Shaping a nanobody against a Sandarakinorhabdus substrate-binding protein

The target was a substrate-binding domain-containing protein from Sandarakinorhabdus limnophila, possibly just one domain of it.

Target sequence: MDAERVIARERLGLVGPPGLLHRPLRFPQDLTNLPVLLPAKGLDIRTGFDQLLDQAGIQPIILAEVDDMAMLRLLARSSDALTLVPPIVVKDELAAGTLVEVFTIPGLTEEFHAITQRRRFPNPLLRELLEG

The site consisted mostly of loops, including the stretch from P18 to R23, along with N33, L34, I61 and D80. P35 lay in a strand and D30 in a helix. The binder was a 123-residue nanobody, numbered here sequentially along its chain.

Starting sequence: QVQLQESGGGLVQAGGSLRVSCAASGRTSRIRTMAWFRQAPGKEREFLAAMNRAGATSYGDSVRGRFTISRDYAKNSVDLQLDGLRPEDTAVYYCAALEYYGLDITEEDVAYWGQGTQVTVSS

The predicted pose of the binder on its target:
């Protein structure tokens, strides 16, 4: 029984550079018009996010999908896009104002357990459209 | 400082087609959305179409299905193809640039305007 001990629960949000949006994000409708960076398919948080978008008939413009939170942070810092990520992962960027949280996803959290997180190869999708 | 230059306006008969183009120059790295508006005499500016850097588009209701916005990467321009033109489409057509990705656009959202190009549709 390895899921009994939760070290932390972190909400999921959409973060991006300041000034991407001229009005508050309407979730999920506005995502058809915005470039996004996502955790890879198969992760629980990605499945939940996909389910919310599917229920609304929304398909976002996906610039990249990665299975490594460190890589996701690096892309969020360097891309002119929204990133689905727990805000704690980018806390320094949020404190510095180089990223802002534009939306908190209702009902979607990332649980951090006492079990060691497994490392995976990132999907090597590089898109020239990730430049800001 | 961003400069927008429209071209391609002119006189065309009803039912005809015309392509207007907008080239942006200067500090364009902050431009996330390009849009077209028009203004007929005595009327307020009307939103026609927009395209953002990610390739998403939106259209005003009055022109949906007749006008098509596209990007010419070779010319670094954003074009509006005007098909099925009617005398009511006679107006000055303005290029607009926005620093936001959003496609729900009003005049107040626009950071930079072009000087406009005249389109005249004869019956």
């Amino acid at each position: 029984m390895d899921a009994e001990r939760v070290i932390a629960r972190e909400r999921l949000g959409l973060v991006g550079p300041p000034g991407l949006l001229h009005r508050p994000l309407r979730f999920p409708q506005d995502l058809t018009n915005l470039p996004v960076l996502l955790p890879a398919k198969g992760l629980d948080i990605r499945t939940g996010f996909d389910q919310l978008l599917d229920q609304a008939g929304i398909q976002p413009i996906i610039l990249a999908e990665v299975d490594d939170m460190a890589m996701l942070r690096l892309l969020a810092r360097s891309s002119d896009a929204l990133t689905l990520v727990p805000p704690i992962v980018v806390k320094d960027e949020l404190a510095a104002g180089t990223l802002v949280e534009v939306f908190t996803i209702p009902g979607l959290t990332e649980e951090f357990h006492a079990i060691t997180q497994r490392r995976r190869f990132p999907n090597p999708l590089l898109r020239e459209l990730l430049e800001g | 400082q961003v400069q927008l230059q429209e071209s391609g306006g002119g006189l065309v008969q009803a039912g005809g087609s015309l392509r207007v183009s907008c080239a942006a120059s200067g500090r364009t790295s902050r431009i996330r959305t390009m849009a077209w508006f028009r203004q007929a005499p005595g009327k307020e500016r009307e939103f026609l179409a927009a395209m953002n850097r990610a390739g998403a588009t939106s259209y005003g209701d009055s022109v949906r299905g007749r006008f098509t916005i596209s990007r010419d990467y070779a010319k670094n321009s954003v074009d509006l193809q005007l098909d099925g033109l009617r005398p009511e489409d006679t107006a000055v057509y303005y290029c607009a640039a926005l620093e936001y990705y959003g496609l729900d656009i009003t005049e107040e959202d626009v950071a930079y305007w072009g000087q406009g190009t005249q389109v005249t549709v004869s019956s």

All structures and binding outcomes here are computed estimates, and would need confirming by experiment.

At the start, the nanobody's CDR1 residue R32 and CDR2 residue R53 formed salt bridges with target D80. From CDR3, Y101 lay against target L20, L34 and P35, while D104 paired with target R23. Each new design was made from the best so far, the working design, and compared with it.

The first design swapped A to N at position 56 in CDR2 and G to Q at position 102 in CDR3. It ranked lower. N56 added a hydrogen bond to the backbone of target T32, and Q102 reached target L21, H22 and R23, but binder A54 lost touch with target I61. The extra polar contacts may not have repaid the cost of shedding water.

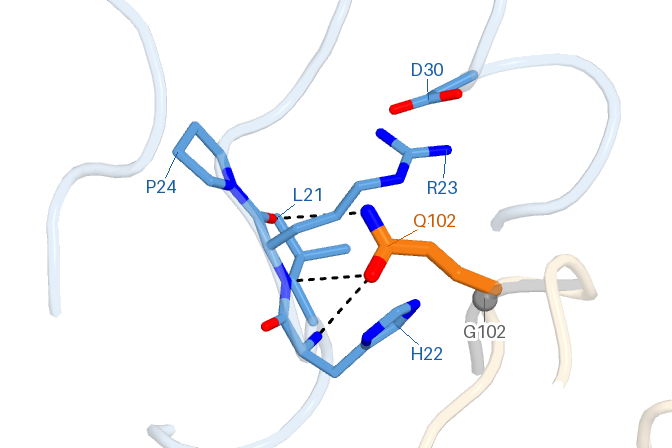
G to Q at position 102 near target L21, H22 and R23, with the old side chain gray, the new one orange and target residues blue. Each close-up shows one of several predicted models, with close polar atoms joined by dashes; the description keeps to bonds found in a majority of the models.

Swapping A to G at position 56 and T to A at position 57 gave a design that ranked higher and became the working design. G56 only grazed target N33, where alanine had rested against it, and A57 came within light reach of the same residue. Binder Y101 lost its contact with target L34. Smaller side chains may have eased CDR2's fit, though the contacts showed no clear gain.

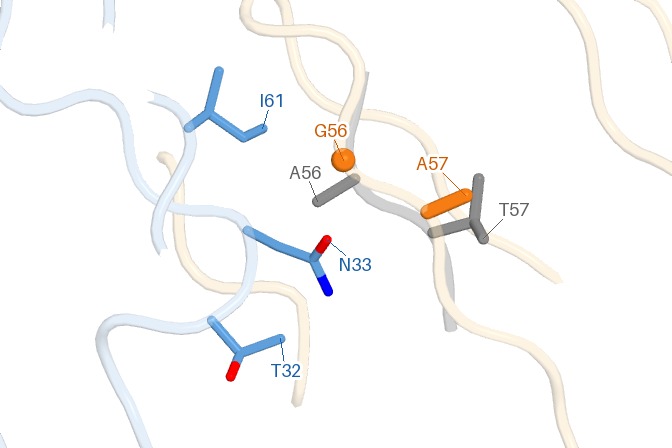
A to G at position 56 and T to A at position 57, with target T32, N33 and I61.

Next came A to L at position 54, Y to T at position 101 and D to N at position 109. This design ranked far lower, with no reliable binding pose. Y101 had laid its ring on target L20 and P35 and hydrogen-bonded to D80, a span threonine is too short to cover. The swaps also enlarged the residue facing target P35 and I61 and removed a charge paired with R23, so the blame could be shared.

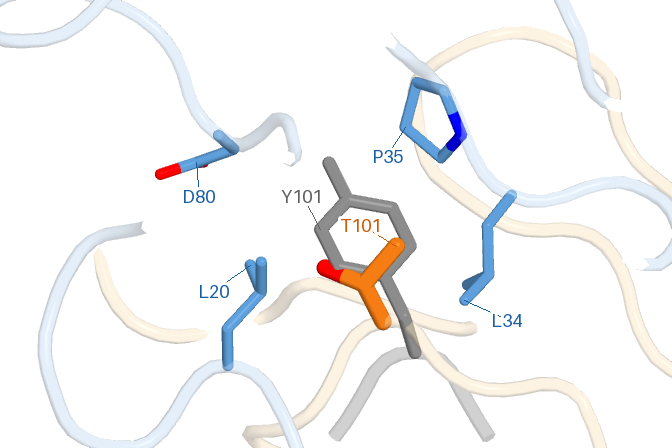
Y to T at position 101, with target L20, L34, P35 and D80.

With E to S at position 99 and Y to F at position 100, the design ranked higher, and both swaps were kept. S99 brushed target G19 just as glutamate had. F100 stayed on target L21 and H22 but gave up tyrosine's contacts with G19 and L20. Dropping a charge and a hydroxyl that had no bonding partner on the target may have helped.

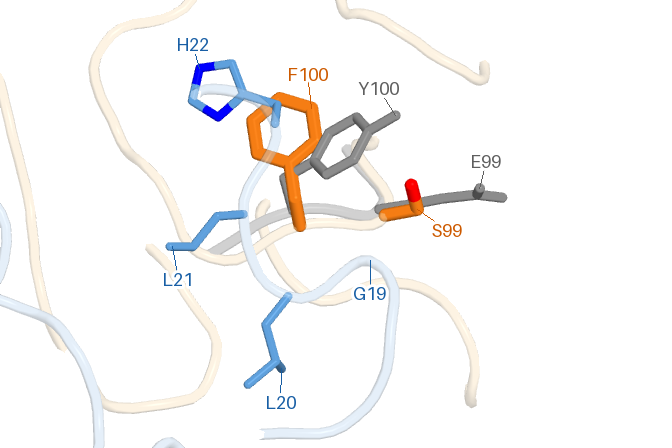
E to S at position 99 and Y to F at position 100, with target G19 through H22.

Another design combined N to S at position 52, Y to Q at position 101 and D to Q at position 104. It ranked far lower and could not be placed dependably. N52 had hydrogen-bonded to the backbone of target N33, Y101 had covered a nonpolar patch, and D104 had paired with target R23. The replacements were all polar, but lacked the original reach, ring and charge, respectively.

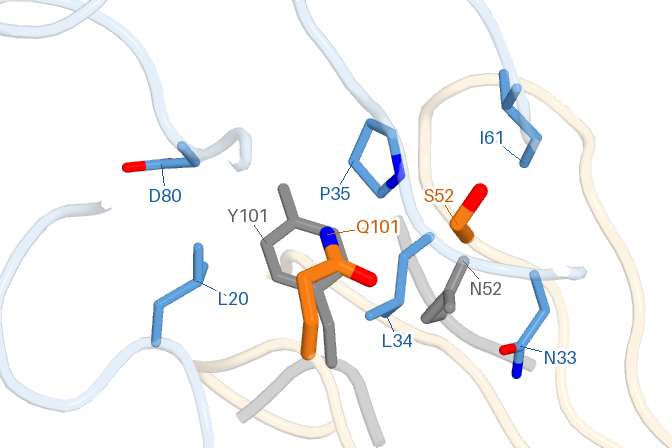
N to S at position 52 and Y to Q at position 101, with target L20, N33, P35 and D80.

The pairing of A to V at position 57 and F to L at position 100 ranked far lower, leaving the pose uncertain. Leucine may have been a poor substitute for a flat ring against target L21 and H22, or branched valine may have sat badly beside target N33.

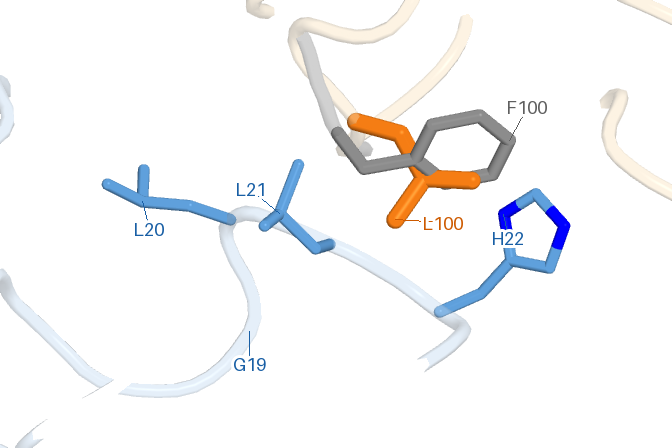
F to L at position 100, with target G19 through H22.

Swapping R to V at position 53 and D to Q at position 104 sent the design far down the ranking. V53 no longer held any lasting contact, where arginine had paired with target D80. Q104 kept a backbone hydrogen bond to target R23 but lost the salt bridge. Removing charge pairs at both D80 and R23 probably explained the drop.

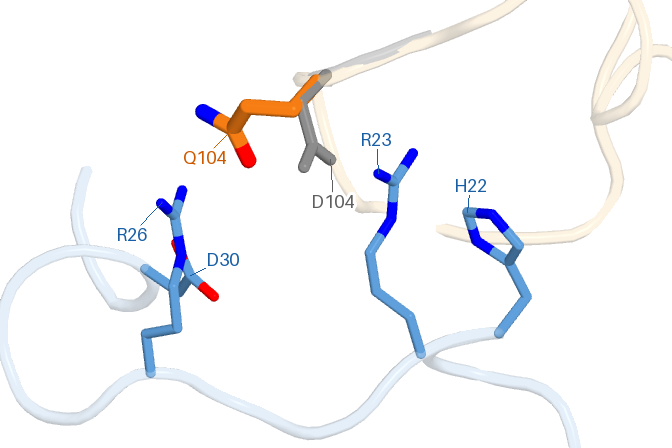
D to Q at position 104, with target H22, R23, R26 and D30.

Then came R to F at position 32, N to K at position 52 and G to V at position 102. The result ranked far lower, without a trustworthy pose. Binder R32 had hydrogen-bonded to the backbone of target G19, leaned on L20 and paired with D80. Phenylalanine could offer only the nonpolar part of that, making it a plausible culprit.

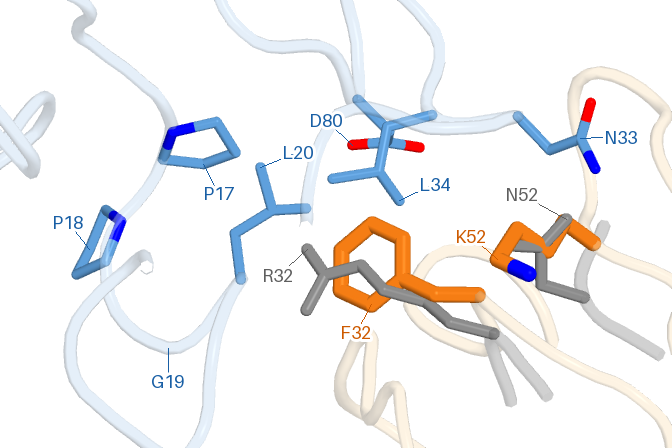
R to F at position 32 and N to K at position 52, with target G19, L20, N33 and D80.

A design with N to K at position 52 and A to T at position 54 ranked lower. K52 lay against target L34 instead of bonding to the N33 backbone, and T54 kept target P35 but lost I61. Binder L103 shifted from target N33 toward L21 and H22. The shorter original side chains apparently fitted this surface better.

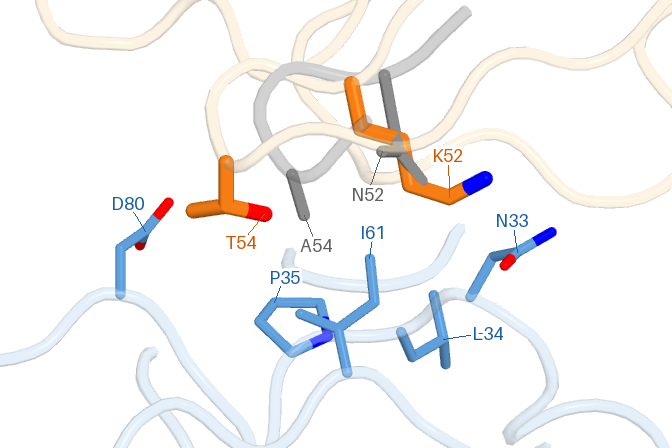
N to K at position 52 and A to T at position 54, with target N33, L34, P35 and I61.

Changing D to L at position 104 and D to E at position 109 also ranked lower. Both aspartates had formed salt bridges with target R23. Now L104 merely skimmed it, and E109 hydrogen-bonded to target H22 instead. Leaving that arginine without an acidic partner was the likely cost.

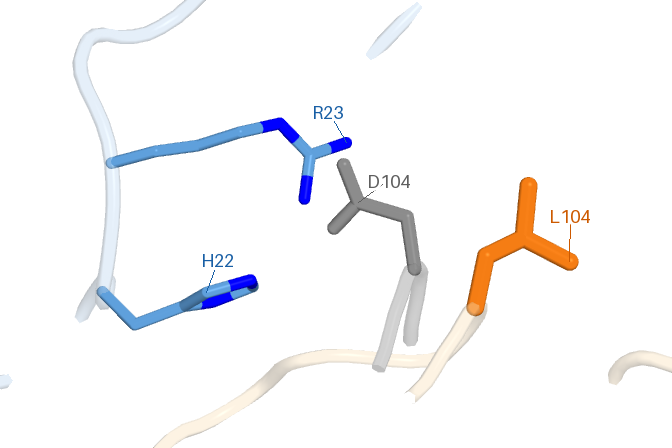
D to L at position 104, with target H22 and R23.

The next swaps were G to S at position 55, F to L at position 100 and D to I at position 104. The design ranked far lower, and no convincing pose emerged. It gave up both the ring on target L21 and H22 and an acid facing R23, while adding a side chain near target I61.

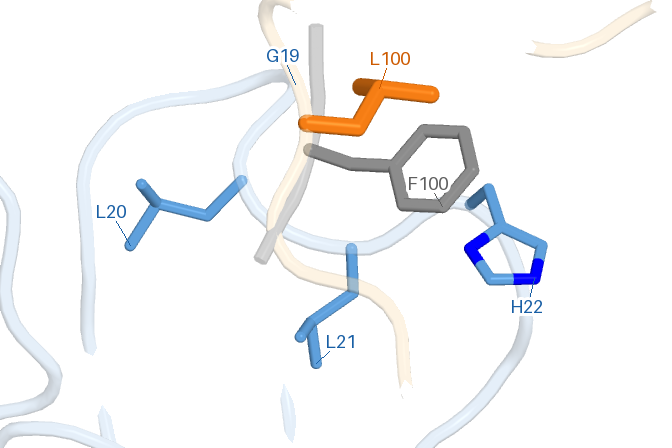
F to L at position 100, beside target L20, L21 and H22.

Combining A to L at position 54, D to N at position 104 and T to W at position 106 ranked far lower too, with its placement unresolved. Asparagine resembles aspartate but cannot form a salt bridge with target R23. Leucine might also have crowded target P35 and I61. T106 had made no regular contact, so tryptophan's part was unclear.

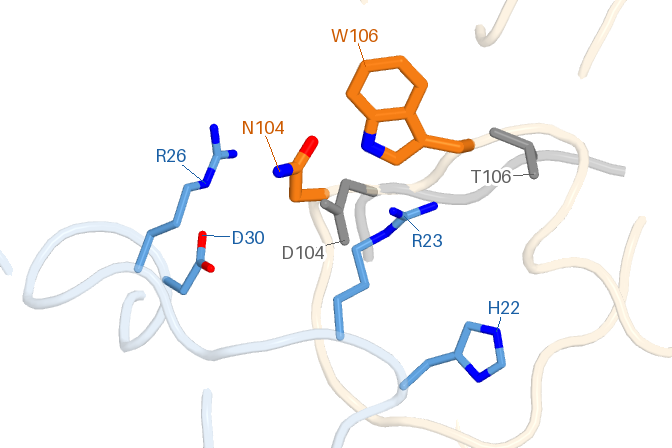
D to N at position 104 and T to W at position 106, with target H22, R23, R26 and D30.

With Y to P at position 101 and G to R at position 102, the design ranked far lower and had no dependable pose. Y101 had shared a backbone-to-backbone hydrogen bond with target L20. Proline lacks a backbone NH as well as the aromatic ring and hydroxyl, and the new arginine may have been unwelcome near target R23.

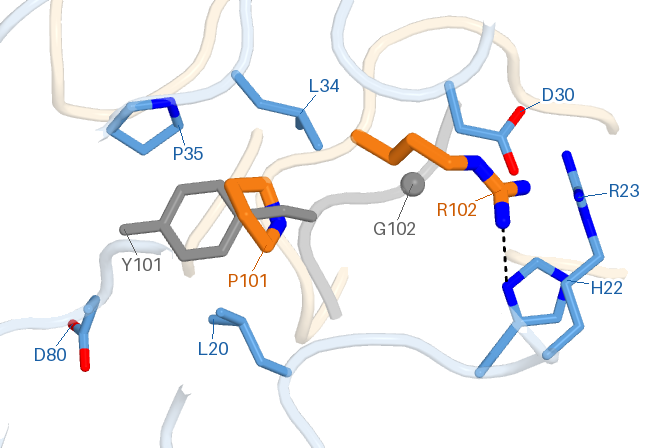
Y to P at position 101 and G to R at position 102, with target L20, R23, P35 and D80.

A further design carried A to L at position 57, F to Q at position 100 and D to E at position 104. It ranked lower. L57 gained a backbone hydrogen bond to target N33, and Q100 still covered target L21 and H22, so a ring was not required for a pose. The longer E104 paired with target R26 instead of R23 and approached the negatively charged target D30, a repulsion that may have hurt.

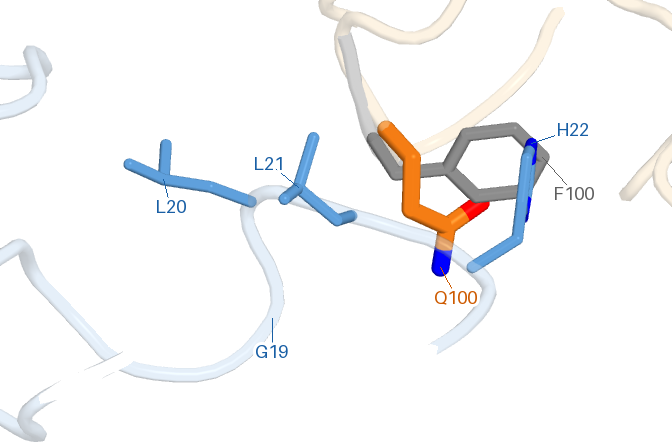
F to Q at position 100, with target G19 through H22.

Swapping R to I at position 32, S to M at position 99 and D to E at position 104 ranked far lower, with no credible pose. Isoleucine could not reproduce arginine's bonds to target G19 and D80. Since E104 had been compatible with a pose before, suspicion fell more on that loss or on methionine's bulk near target G19.

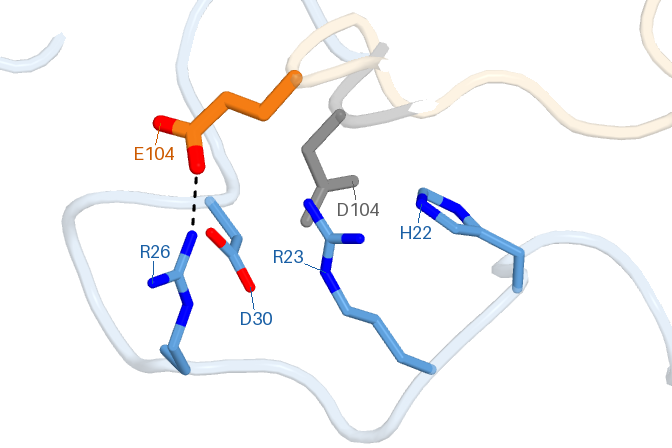
D to E at position 104, with target H22, R23, R26 and D30.

Three CDR3 swaps followed: L to F at position 98, G to V at position 102 and L to V at position 103. This design ranked higher and took over as the working design. V103 nestled against target D30 and L34, where leucine had lain on N33. Binder A57 gained a backbone hydrogen bond to target N33, and Y101 regained target L34, though its ring eased off D80 and binder D104 lost its bond to target H22. Neither F98 nor V102 touched the target consistently, so any benefit from them may have come through loop shape.

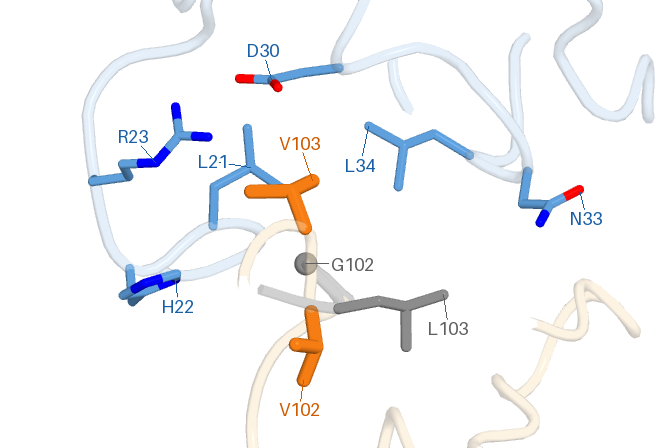
G to V at position 102 and L to V at position 103, with target H22, D30, N33 and L34.

The combination of R to K at position 32, N to R at position 52 and G to P at position 55 ranked far lower, its pose in doubt. Lysine kept the charge for target D80 but lacked arginine's broad hydrogen-bonding head. Arginine at 52 may have been too long to bond with the target N33 backbone, and proline could have bent CDR2.

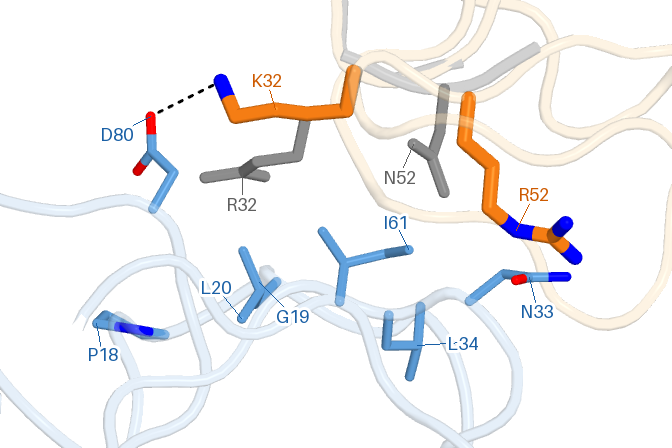
R to K at position 32 and N to R at position 52, with target G19, L20, N33 and D80.

Swapping Y to R at position 101 and D to Q at position 109 ranked far lower and yielded no reliable pose. By now D109 only brushed target H22, so the tyrosine was probably the greater loss. Arginine could in principle pair with target D80, but seemed ill suited to the nonpolar surface of L20, L34 and P35.

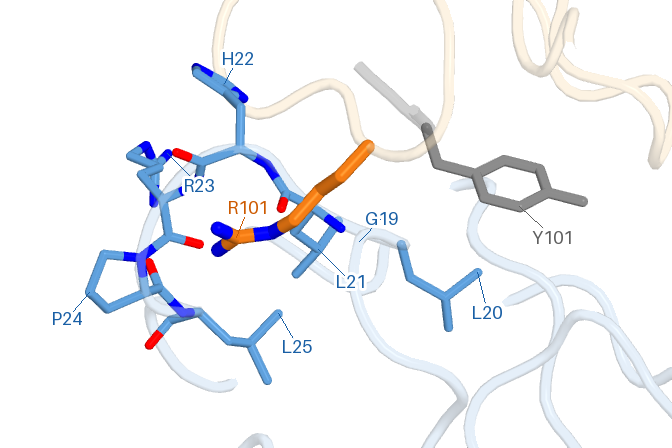
Y to R at position 101, overlaid on the working design's pose, with target G19 through L25.

The best design overall was the one that introduced F98, V102 and V103, and it retained G56, A57, S99 and F100. It ranked far higher than the start, with a confidently predicted interface.

Final sequence: QVQLQESGGGLVQAGGSLRVSCAASGRTSRIRTMAWFRQAPGKEREFLAAMNRAGGASYGDSVRGRFTISRDYAKNSVDLQLDGLRPEDTAVYYCAAFSFYVVDITEEDVAYWGQGTQVTVSS

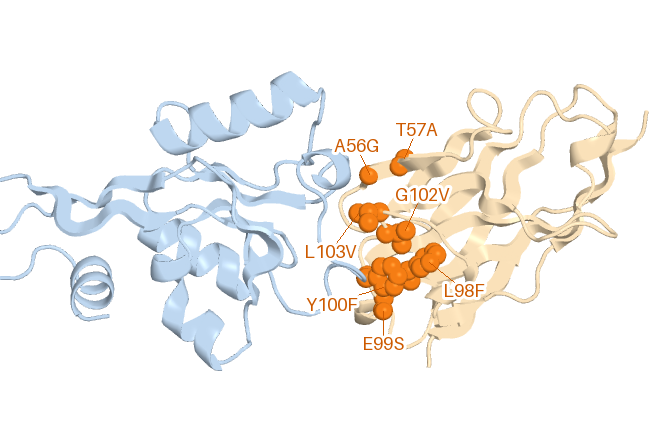
The final complex, with the target pale blue, the binder pale orange and side chains that differ from the start as orange spheres.

Because swaps always came in groups, the role of any one position remains an inference. The predictions favored a binder that surrounded target D80 with arginines at 32 and 53 and a tyrosine at 101, whose ring also covered target L20, L34 and P35. They favored aspartate at 104 for target R23, phenylalanine at 100 against target L21 and H22, and a compact valine at 103 against target D30 and L34. In CDR2 they preferred asparagine at 52 for the target N33 backbone, alanine at 54 for target P35 and I61, and small residues at 55 through 57. The changes to avoid, by these predictions, were replacing binder R32 or Y101, neutralizing or lengthening D104, putting leucine at 100, and adding bulk at 52 or 54.